The target is the UPF0237 protein Smon_1499.

Target sequence: MKRTIITVVGLDKIGIIAKICNSLAEVDINILDISQSILEGYFNMIMIVDVTKSSIEHIKLQERLDLIGKELDIQIKAQKEEIFQSMHRV

Starting nanobody, numbered sequentially along the chain: EVQLVESGGGLVQPGGSLRLSCAASGFTSGNFLIGWFRQAPGQEREFVAAILWIGGITDYSDSAEGRFTISRDNAKNTVYLQMNSLKPEDTGVYFCARARLVGFEFVPDVWGQGTQVTVSS

Folding the sequences together gives this model.
């Protein structure tokens, strides 16, 4: 199983989760787990997704998420090990 | 309030094994990871291993890769560090930490008090 971590940060808006989930479904990416919180009006979400059957490559996934991000004025990153990089610099 | 309590440290001979525990309480969301760090006398604290709370995805320092295994027990809210093939250079105080997601990076904001690991003949 190949997994990717999707991180979402931005002002809370209607439809953020729905739009991301629909885009993932279009390319055969299954959602395994979601954790979200809203802090001082900011939406923060981590998704664990299964990209094993993905019809597109990582670079194209990031491009799709970037377009959603521009539309909603939020930031969305698909990450693997790099999400841990700050822990190595502590 | 989030609290972390480490246990399992001790004195062990080179080549031996230890399992450290980090008991966690007070969490209200899953947007964090638990990491292990270590500090030898006169040196800066260094990263050992981390586990993302949701999904259980792990990461290791170069020195830990292949010898240490981080895992969690959801029922007990506890994170373990299984340390095998221990070497004298693994000696130090081991700390667990909770790191919260700030932007796109995890930043440690809660630390345990530490547990001593000594590897010597």
């Amino acid at each position: 199983m190949k997994r990717t971590i999707i991180t979402v940060v931005g002002l809370d808006k209607i439809g953020i989760i729905a739009k991301i989930c629909n885009s993932l479904a279009e390319v055969d990416i299954n959602i395994l787990d979601i954790s979200q919180s809203i802090l001082e009006g900011y939406f923060n979400m981590i998704m664990i997704v299964d990209v094993t059957k993905s019809s597109i490559e990582h670079i194209k996934l990031q491009e799709r998420l970037d377009l959603i991000g521009k539309e909603l004025d939020i930031q969305i990153k698909a990450q693997k090990e790099e999400i841990f990089q700050s822990m190595h610099r502590v | 309030e989030v609290q972390l309590v480490e246990s399992g440290g001790g004195l062990v001979q080179p080549g031996g094994s230890l399992r450290l525990s980090c008991a966690a309480s007070g969490f209200t969301s899953g947007n964090f990871l638990i990491g292990w760090f270590r500090q030898a006398p006169g040196q800066e604290r260094e990263f050992v291993a981390a586990i993302l709370w949701i999904g259980g995805i792990t990461d290791y320092s170069d020195s830990a890769e292949g010898r240490f295994t981080i895992s969690r027990d959801n029922a007990k809210n506890t994170v373990y560090l299984q340390m095998n093939s221990l070497k004298p250079e693994d000696t130090g105080v081991y700390f667990c930490a909770r790191a919260r997601l700030v932007g796109f990076e995890f930043v440690p904001d809660v630390w345990g008090q530490g547990t001593q690991v000594t590897v010597s003949s």

All structures and binding changes described here are computational predictions rather than experimental observations.

Taken together, the binder mutations Leu33 to His in CDR1 and Pro108 to Leu in CDR3 are predicted to disfavor binding relative to the starting design, which remains the reference. Leu33 rests against Phe84 and Met87 on a target helix, whereas His33 finds no lasting partner. Pro108 touches target Met87 and Val90, and Leu108 keeps only Val90. Binder Asn31 also loses hydrogen bonds to target Ser35 and Ser37. A polar histidine may be poorly suited to this hydrophobic helix face, but the effects of the two mutations cannot be separated.

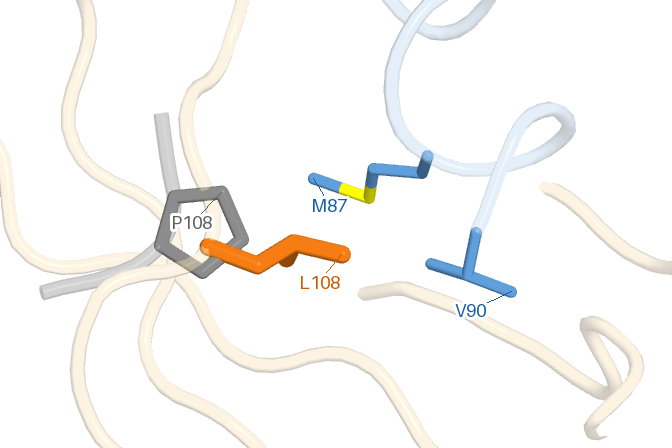
Binder Pro108 to Leu beside target Met87 and Val90, with the old side chain in gray, the new one in orange and target residues in blue. Only one of the repeated predictions is pictured each time, with dashes for its possible hydrogen bonds; only those that persist from model to model count as bonds in the text.

For the Ile54 to Tyr variant in CDR2, the predicted strength of binding shrinks. Ile54 fits against Ile34, Ser35, Ile46 and Ile48 on the target's strands, while Tyr54 reaches only Ser35, and binder Asn31 again loses hydrogen bonds. This isoleucine-rich patch probably accommodates a compact aliphatic side chain more readily than a long, flat ring. Ile54 is retained.

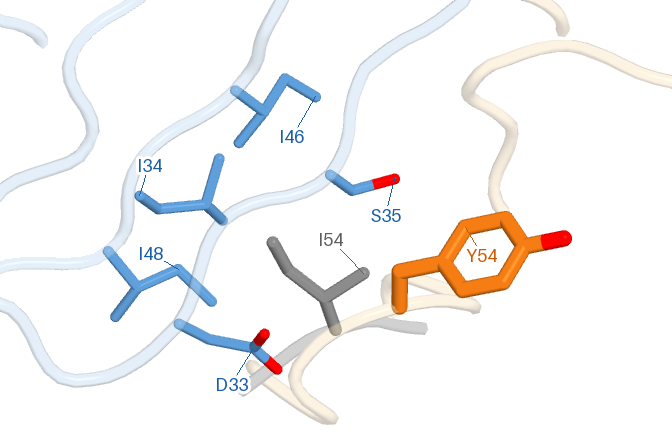
Binder Ile54 to Tyr, with target Asp33, Ile34, Ser35, Ile46 and Ile48.

The Pro108 to Tyr variant is expected to bind about as well as the reference. The tyrosine exchanges proline's contacts with target Met87 and Val90 for packing and a hydrogen bond with target His88. Binder Phe37 also loses Met87 and Val90, while binder Phe47 gains target Arg89. Gains and losses around the end of the helix plausibly offset one another, and the reference is unchanged.

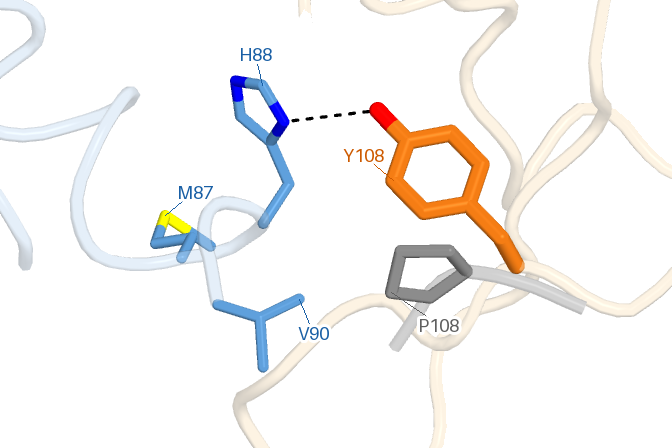
Binder Pro108 to Tyr near target Met87, His88 and Val90.

As a pair, Leu52 to Val in CDR2 and Phe104 to Val in CDR3 appear binding-neutral in the prediction. Binder position 52 trades target Ile5 and Ile46 for Phe84. Val104 keeps target Gln75 and Lys77 but falls short of Thr7 and Val9, which the phenyl ring covers. Binder Phe106 and Leu101 pick up those two residues, respectively, so neighboring side chains may compensate for the lost bulk. Neither mutation is carried forward.

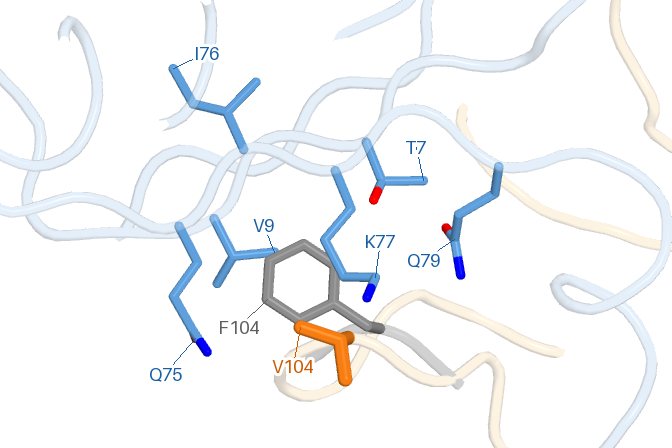
Binder Phe104 to Val, with target residues including Thr7, Val9, Gln75 and Lys77.

With Asp59 to Ile in CDR2, computed binding weakens. Both side chains touch target Phe84, but only aspartate can form the hydrogen bond to target His88. Binder Ala50 and Ile57 also lose contact with Phe84, although a few contacts appear elsewhere. The result suggests that a polar partner for His88 is worth more here than added hydrophobic surface, and Asp59 stays.

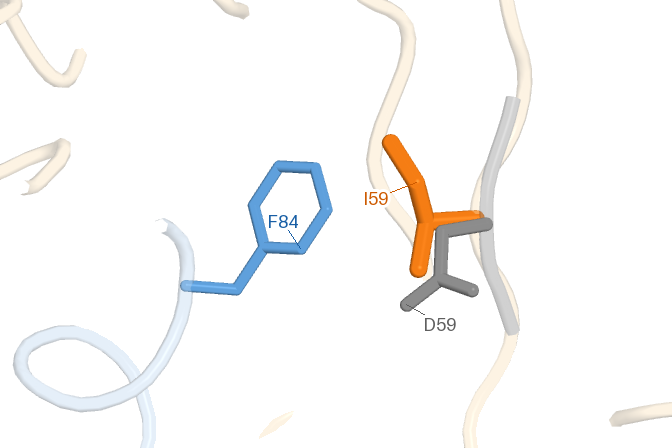
Binder Asp59 to Ile beside target Phe84, with the old binder superimposed on the new pose.

The Ala99 to Met variant in CDR3 is predicted to bind less avidly than the reference. Like alanine, the methionine touches only target Met87, and binder Pro108 now loses its contact with that residue. The longer side chain thus gains no new partner and may crowd a site where a methyl group is sufficient. The mutation is dropped.

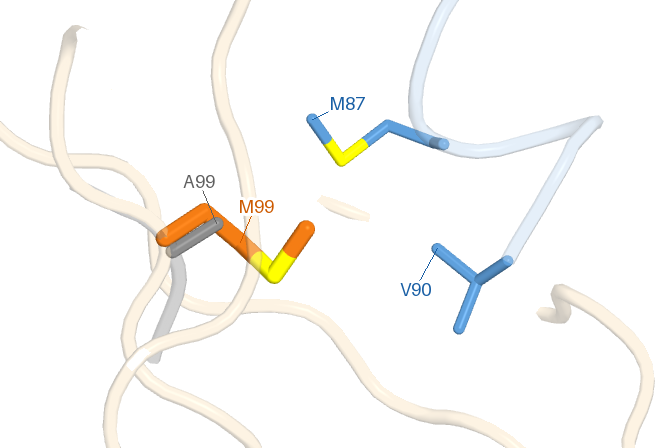
Binder Ala99 to Met next to target Met87 and Val90.

Taken on its own, Leu101 to Tyr in CDR3 appears to leave modelled binding unchanged. Tyr101 preserves leucine's contacts with target Thr7 and Ile46, reaches Ile83, and adds hydrogen bonds to Thr7 and Gln79 along with a backbone hydrogen bond to Asn44. The richer contacts do not explain the neutral outcome, although the cost of removing water from polar groups may cancel their benefit. Leu101 remains in the reference.

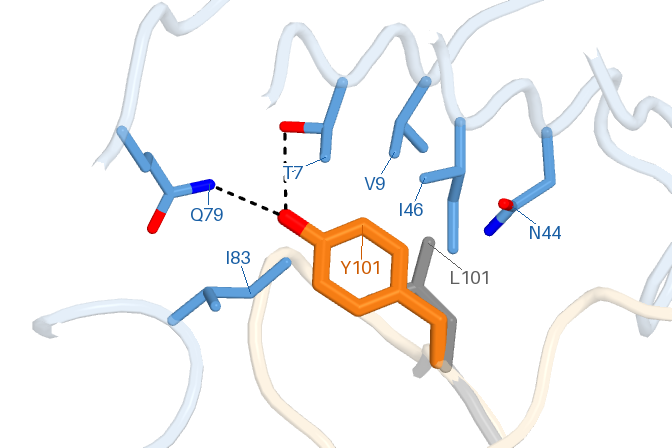
Binder Leu101 to Tyr among target Thr7, Val9, Asn44, Ile46, Gln79 and Ile83.

For the variant combining Gly30 to Arg in CDR1 with Phe106 to Met in CDR3, the predicted strength of binding grows. Gly30 offers only a backbone hydrogen bond to target Ser35. Arg30 lies against that serine, forms a salt bridge with target Asp33 and hydrogen-bonds to the backbone of target Ile34. Met106 keeps phenylalanine's contact with target Ile83 and its backbone hydrogen bond to Ser86, but gives up Ile46. Binder Asn31 loses hydrogen bonds to target Ser35 and Ser37 here too, so that loss need not make a design worse. The gain could come from the arginine's reach, the methionine's flexibility or both. This double variant becomes the reference.

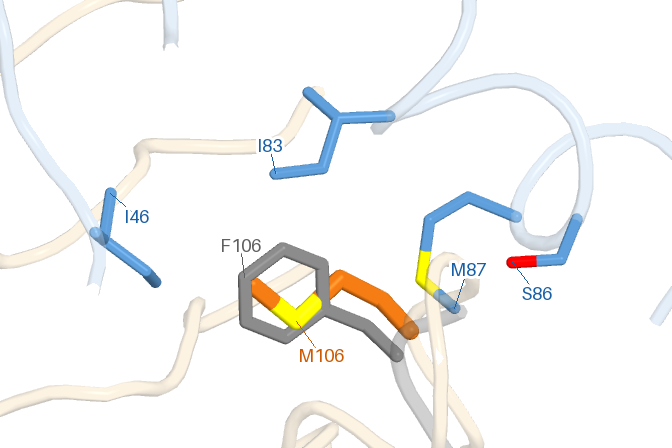
Binder Phe106 to Met, with target Ile46, Ile83, Ser86 and Met87.

The Leu52 to Ile variant is expected to bind about as avidly as this new reference. Ile52 keeps leucine's contact with target Ile5 and adds Ile83 and Phe84. Nearby, binder Met106 loses its backbone hydrogen bond to target Ser86, while binder Glu105 gains a hydrogen bond to the same residue. Position 52 seems to accept aliphatic side chains of different shapes, and Leu52 is kept.

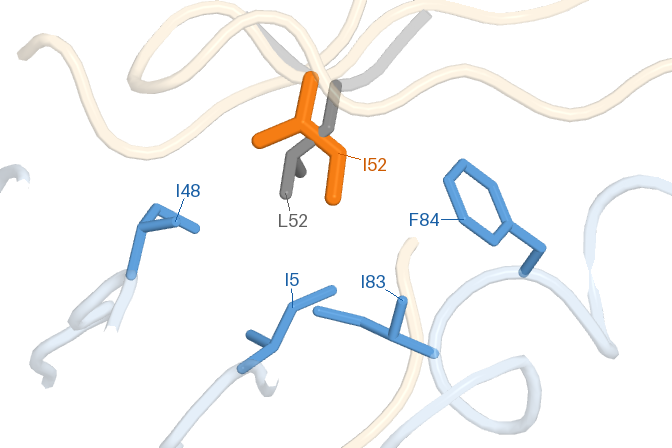
Binder Leu52 to Ile among target Ile5, Ile48, Ile83 and Phe84.

By itself, Arg30 to Lys is computed to be binding-neutral. Lys30 only grazes target Ser35 and reproduces neither the salt bridge to Asp33 nor the hydrogen bond to the Ile34 backbone. Those arginine interactions therefore seem dispensable. The earlier gain may instead reflect a general benefit of positive charge at this position, or a contribution from binder Met106, which is not tested alone. Arg30 stays.

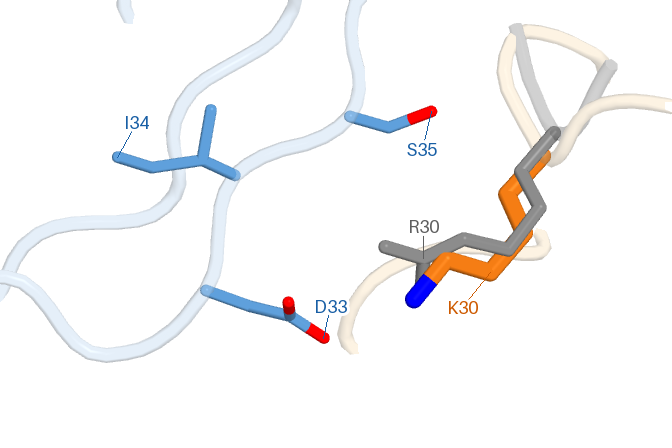
Binder Arg30 to Lys near target Asp33, Ile34 and Ser35.

With Asn31 to Leu in CDR1, modelled binding strengthens. In the reference, Asn31 hydrogen-bonds to target Ser35 and touches Ile46. Leucine gives up the hydrogen bond but lies across target Ser35, Gln36, Ser37, Asn44 and Ile46. Although most of these residues are polar, their carbon atoms and the adjacent isoleucine offer a surface that a nonpolar side chain can cover. Broader packing probably outweighs the lost bond, and Leu31 joins the reference.

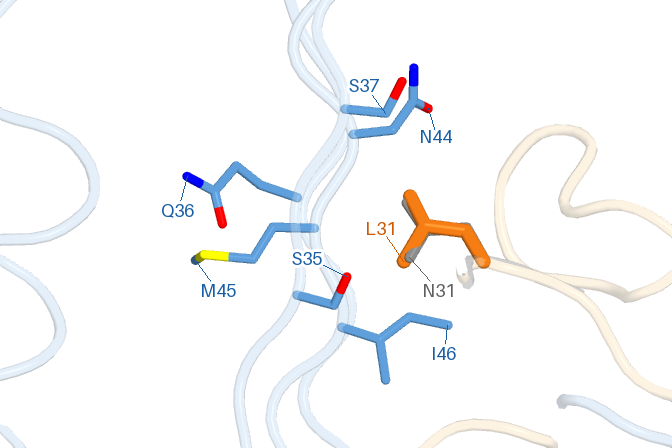
Binder Asn31 to Leu, with target Ser35, Gln36, Ser37, Asn44, Met45 and Ile46.

The Leu33 to Ala variant is predicted to bind more avidly than the reference. Alanine makes only glancing contact with target Phe84 and Met87, both of which leucine engages directly. However, binder Ala50 and Met106 now reach Met87, and binder Glu105 gains a hydrogen bond to the backbone of target Ser86, while binder Ile57 loses Phe84. Removing bulk may let the helix settle against the surrounding binder residues. That reading also fits the earlier His33 variant, in which the direct contacts disappear but the side chain remains large. Ala33 is carried forward.

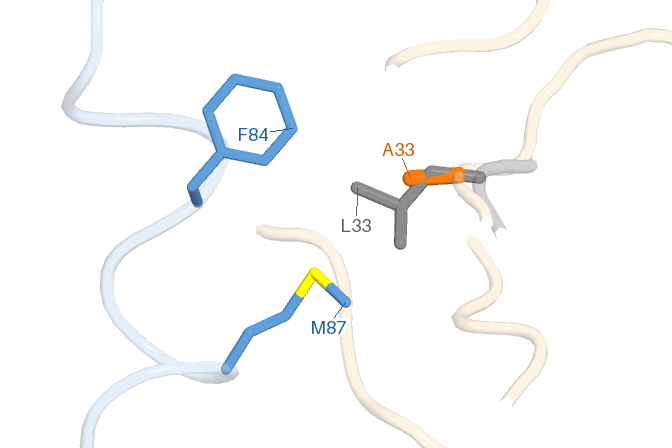
Binder Leu33 to Ala beside target Phe84 and Met87.

In isolation, Pro108 to Asn appears to have no clear effect on predicted binding. Asn108 still touches target Met87 and adds a hydrogen bond to its backbone, but loses proline's contact with target Val90. As with tyrosine at this position, a polar interaction seems able to replace some nonpolar contact without a net gain. The reference keeps Pro108.

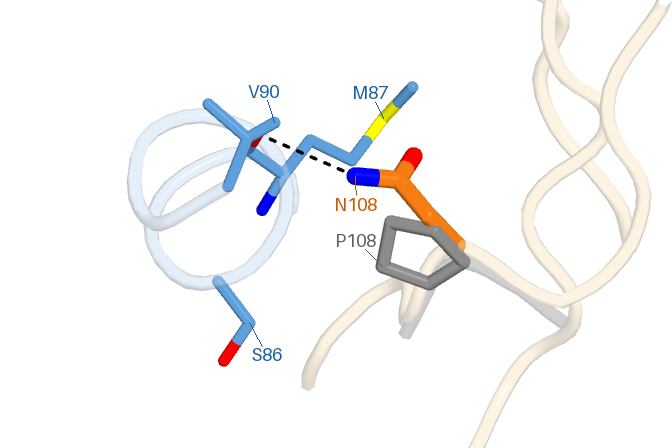
Binder Pro108 to Asn near target Ser86, Met87 and Val90.

For the CDR3 variant combining Arg100 to Glu with Glu105 to Thr, the computed strength of binding persists. Neither arginine nor glutamate at position 100 has a stable target partner, which may explain why the charge reversal is tolerated. Thr105 reproduces glutamate's packing and hydrogen bonds with target Ser86 and adds a hydrogen bond to the backbone of target Ile83. A negative charge thus seems unnecessary at position 105, at least in this pairing. Neither mutation is adopted.

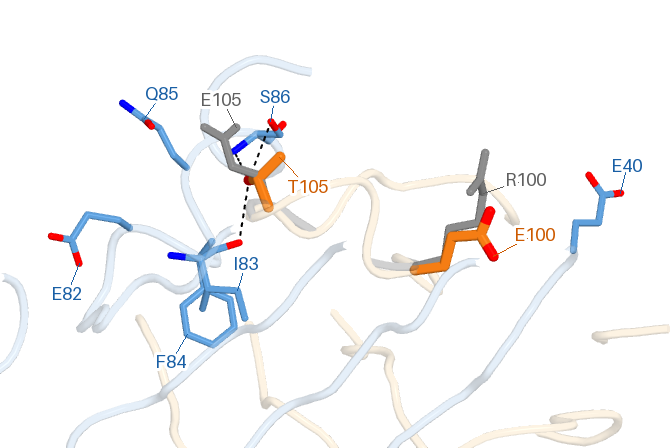
Binder Glu105 to Thr and Arg100 to Glu, with target Glu40 and Glu82 through Ser86.

The Asp59 to Ser variant is expected to bind about as well as the reference. Serine preserves aspartate's contact with target Phe84 and its hydrogen bond to His88, and adds a hydrogen bond to target Glu81. Together with the less favorable isoleucine variant, this suggests that position 59 needs hydrogen-bonding ability more than charge. Asp59 is retained.

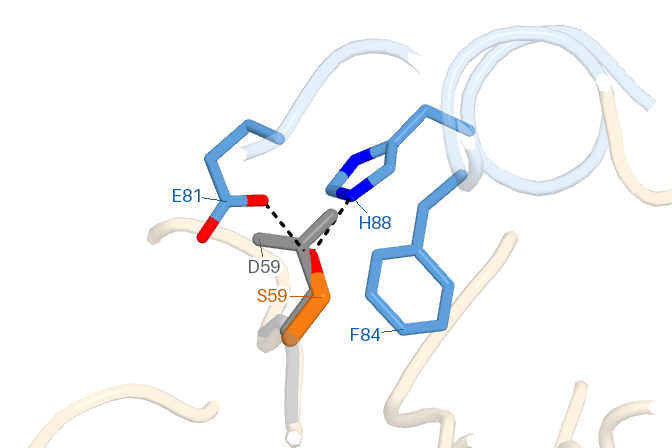
Binder Asp59 to Ser beside target Glu81, Phe84 and His88.

Taken on its own, Ser29 to Phe in CDR1 is predicted to disfavor binding strongly. Ser29 only brushes target Ser37, and Phe29 makes no persistent target contact. The adjacent binder Arg30 loses its interactions with target Asp33, Ile34 and Ser35, while binder Trp53 comes into contact with target Ser35 and Ile46. Because the Lys30 variant gives up similar interactions without penalty, their loss alone is unlikely to explain so large an effect. The bulky ring may instead reshape CDR1 or shift how the binder sits on the strands. Ser29 stays.

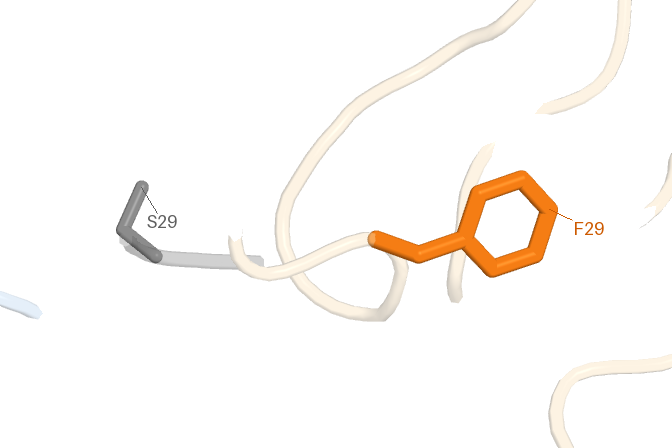
Binder Ser29 to Phe, with the old binder superimposed on the new pose and no target residue close enough to be drawn.

The best design overall carries Gly30 to Arg, Asn31 to Leu, Leu33 to Ala and Phe106 to Met, and is predicted with a confident interface to bind far better than the starting design.

Final sequence: EVQLVESGGGLVQPGGSLRLSCAASGFTSRLFAIGWFRQAPGQEREFVAAILWIGGITDYSDSAEGRFTISRDNAKNTVYLQMNSLKPEDTGVYFCARARLVGFEMVPDVWGQGTQVTVSS

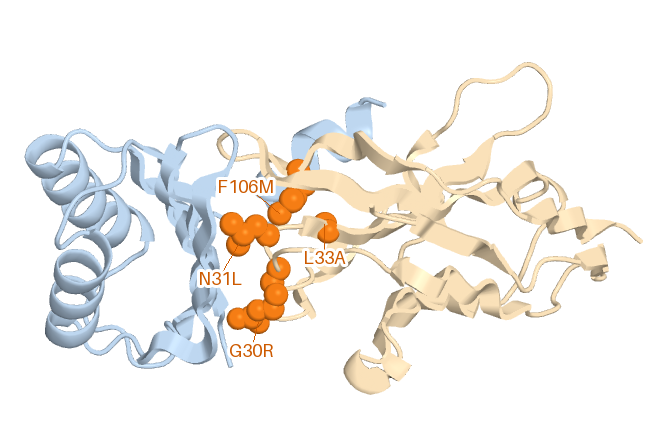
The whole final complex, with the target in pale blue, the binder in pale orange and side chains that differ from the start as orange spheres.

The predictions favor a largely hydrophobic binder surface that covers both the target's strands and its C-terminal helix. On the strands, they favor aliphatic side chains around target Ile46, particularly binder Leu31 and Ile54. Binder Leu52, Ile57, Leu101 and Phe104 extend this surface over target Ile5, Thr7, Val9 and Ile48. Along the helix and just beyond it, binder Phe37, Phe47, Ala50, Met106, Pro108 and Trp111 meet target Ile83, Phe84, Met87 and Val90. Small side chains are preferred at binder positions 33 and 99, close to target Met87. Binder Arg30 and Met106 are favored as a pair, with lysine serving about as well at position 30.

Among polar contacts, the predictions favor a hydrogen-bonding residue such as aspartate or serine at binder position 59, facing target His88, and accept glutamate or threonine at position 105, facing target Ser86. Binder positions 52, 101 and 108 tolerate some substitution, but the added contacts there bring no predicted gain. The choices to avoid are tyrosine at position 54, a purely nonpolar side chain at 59, a long one at 99, the combination of His33 with Leu108 and, above all, a bulky aromatic ring at position 29.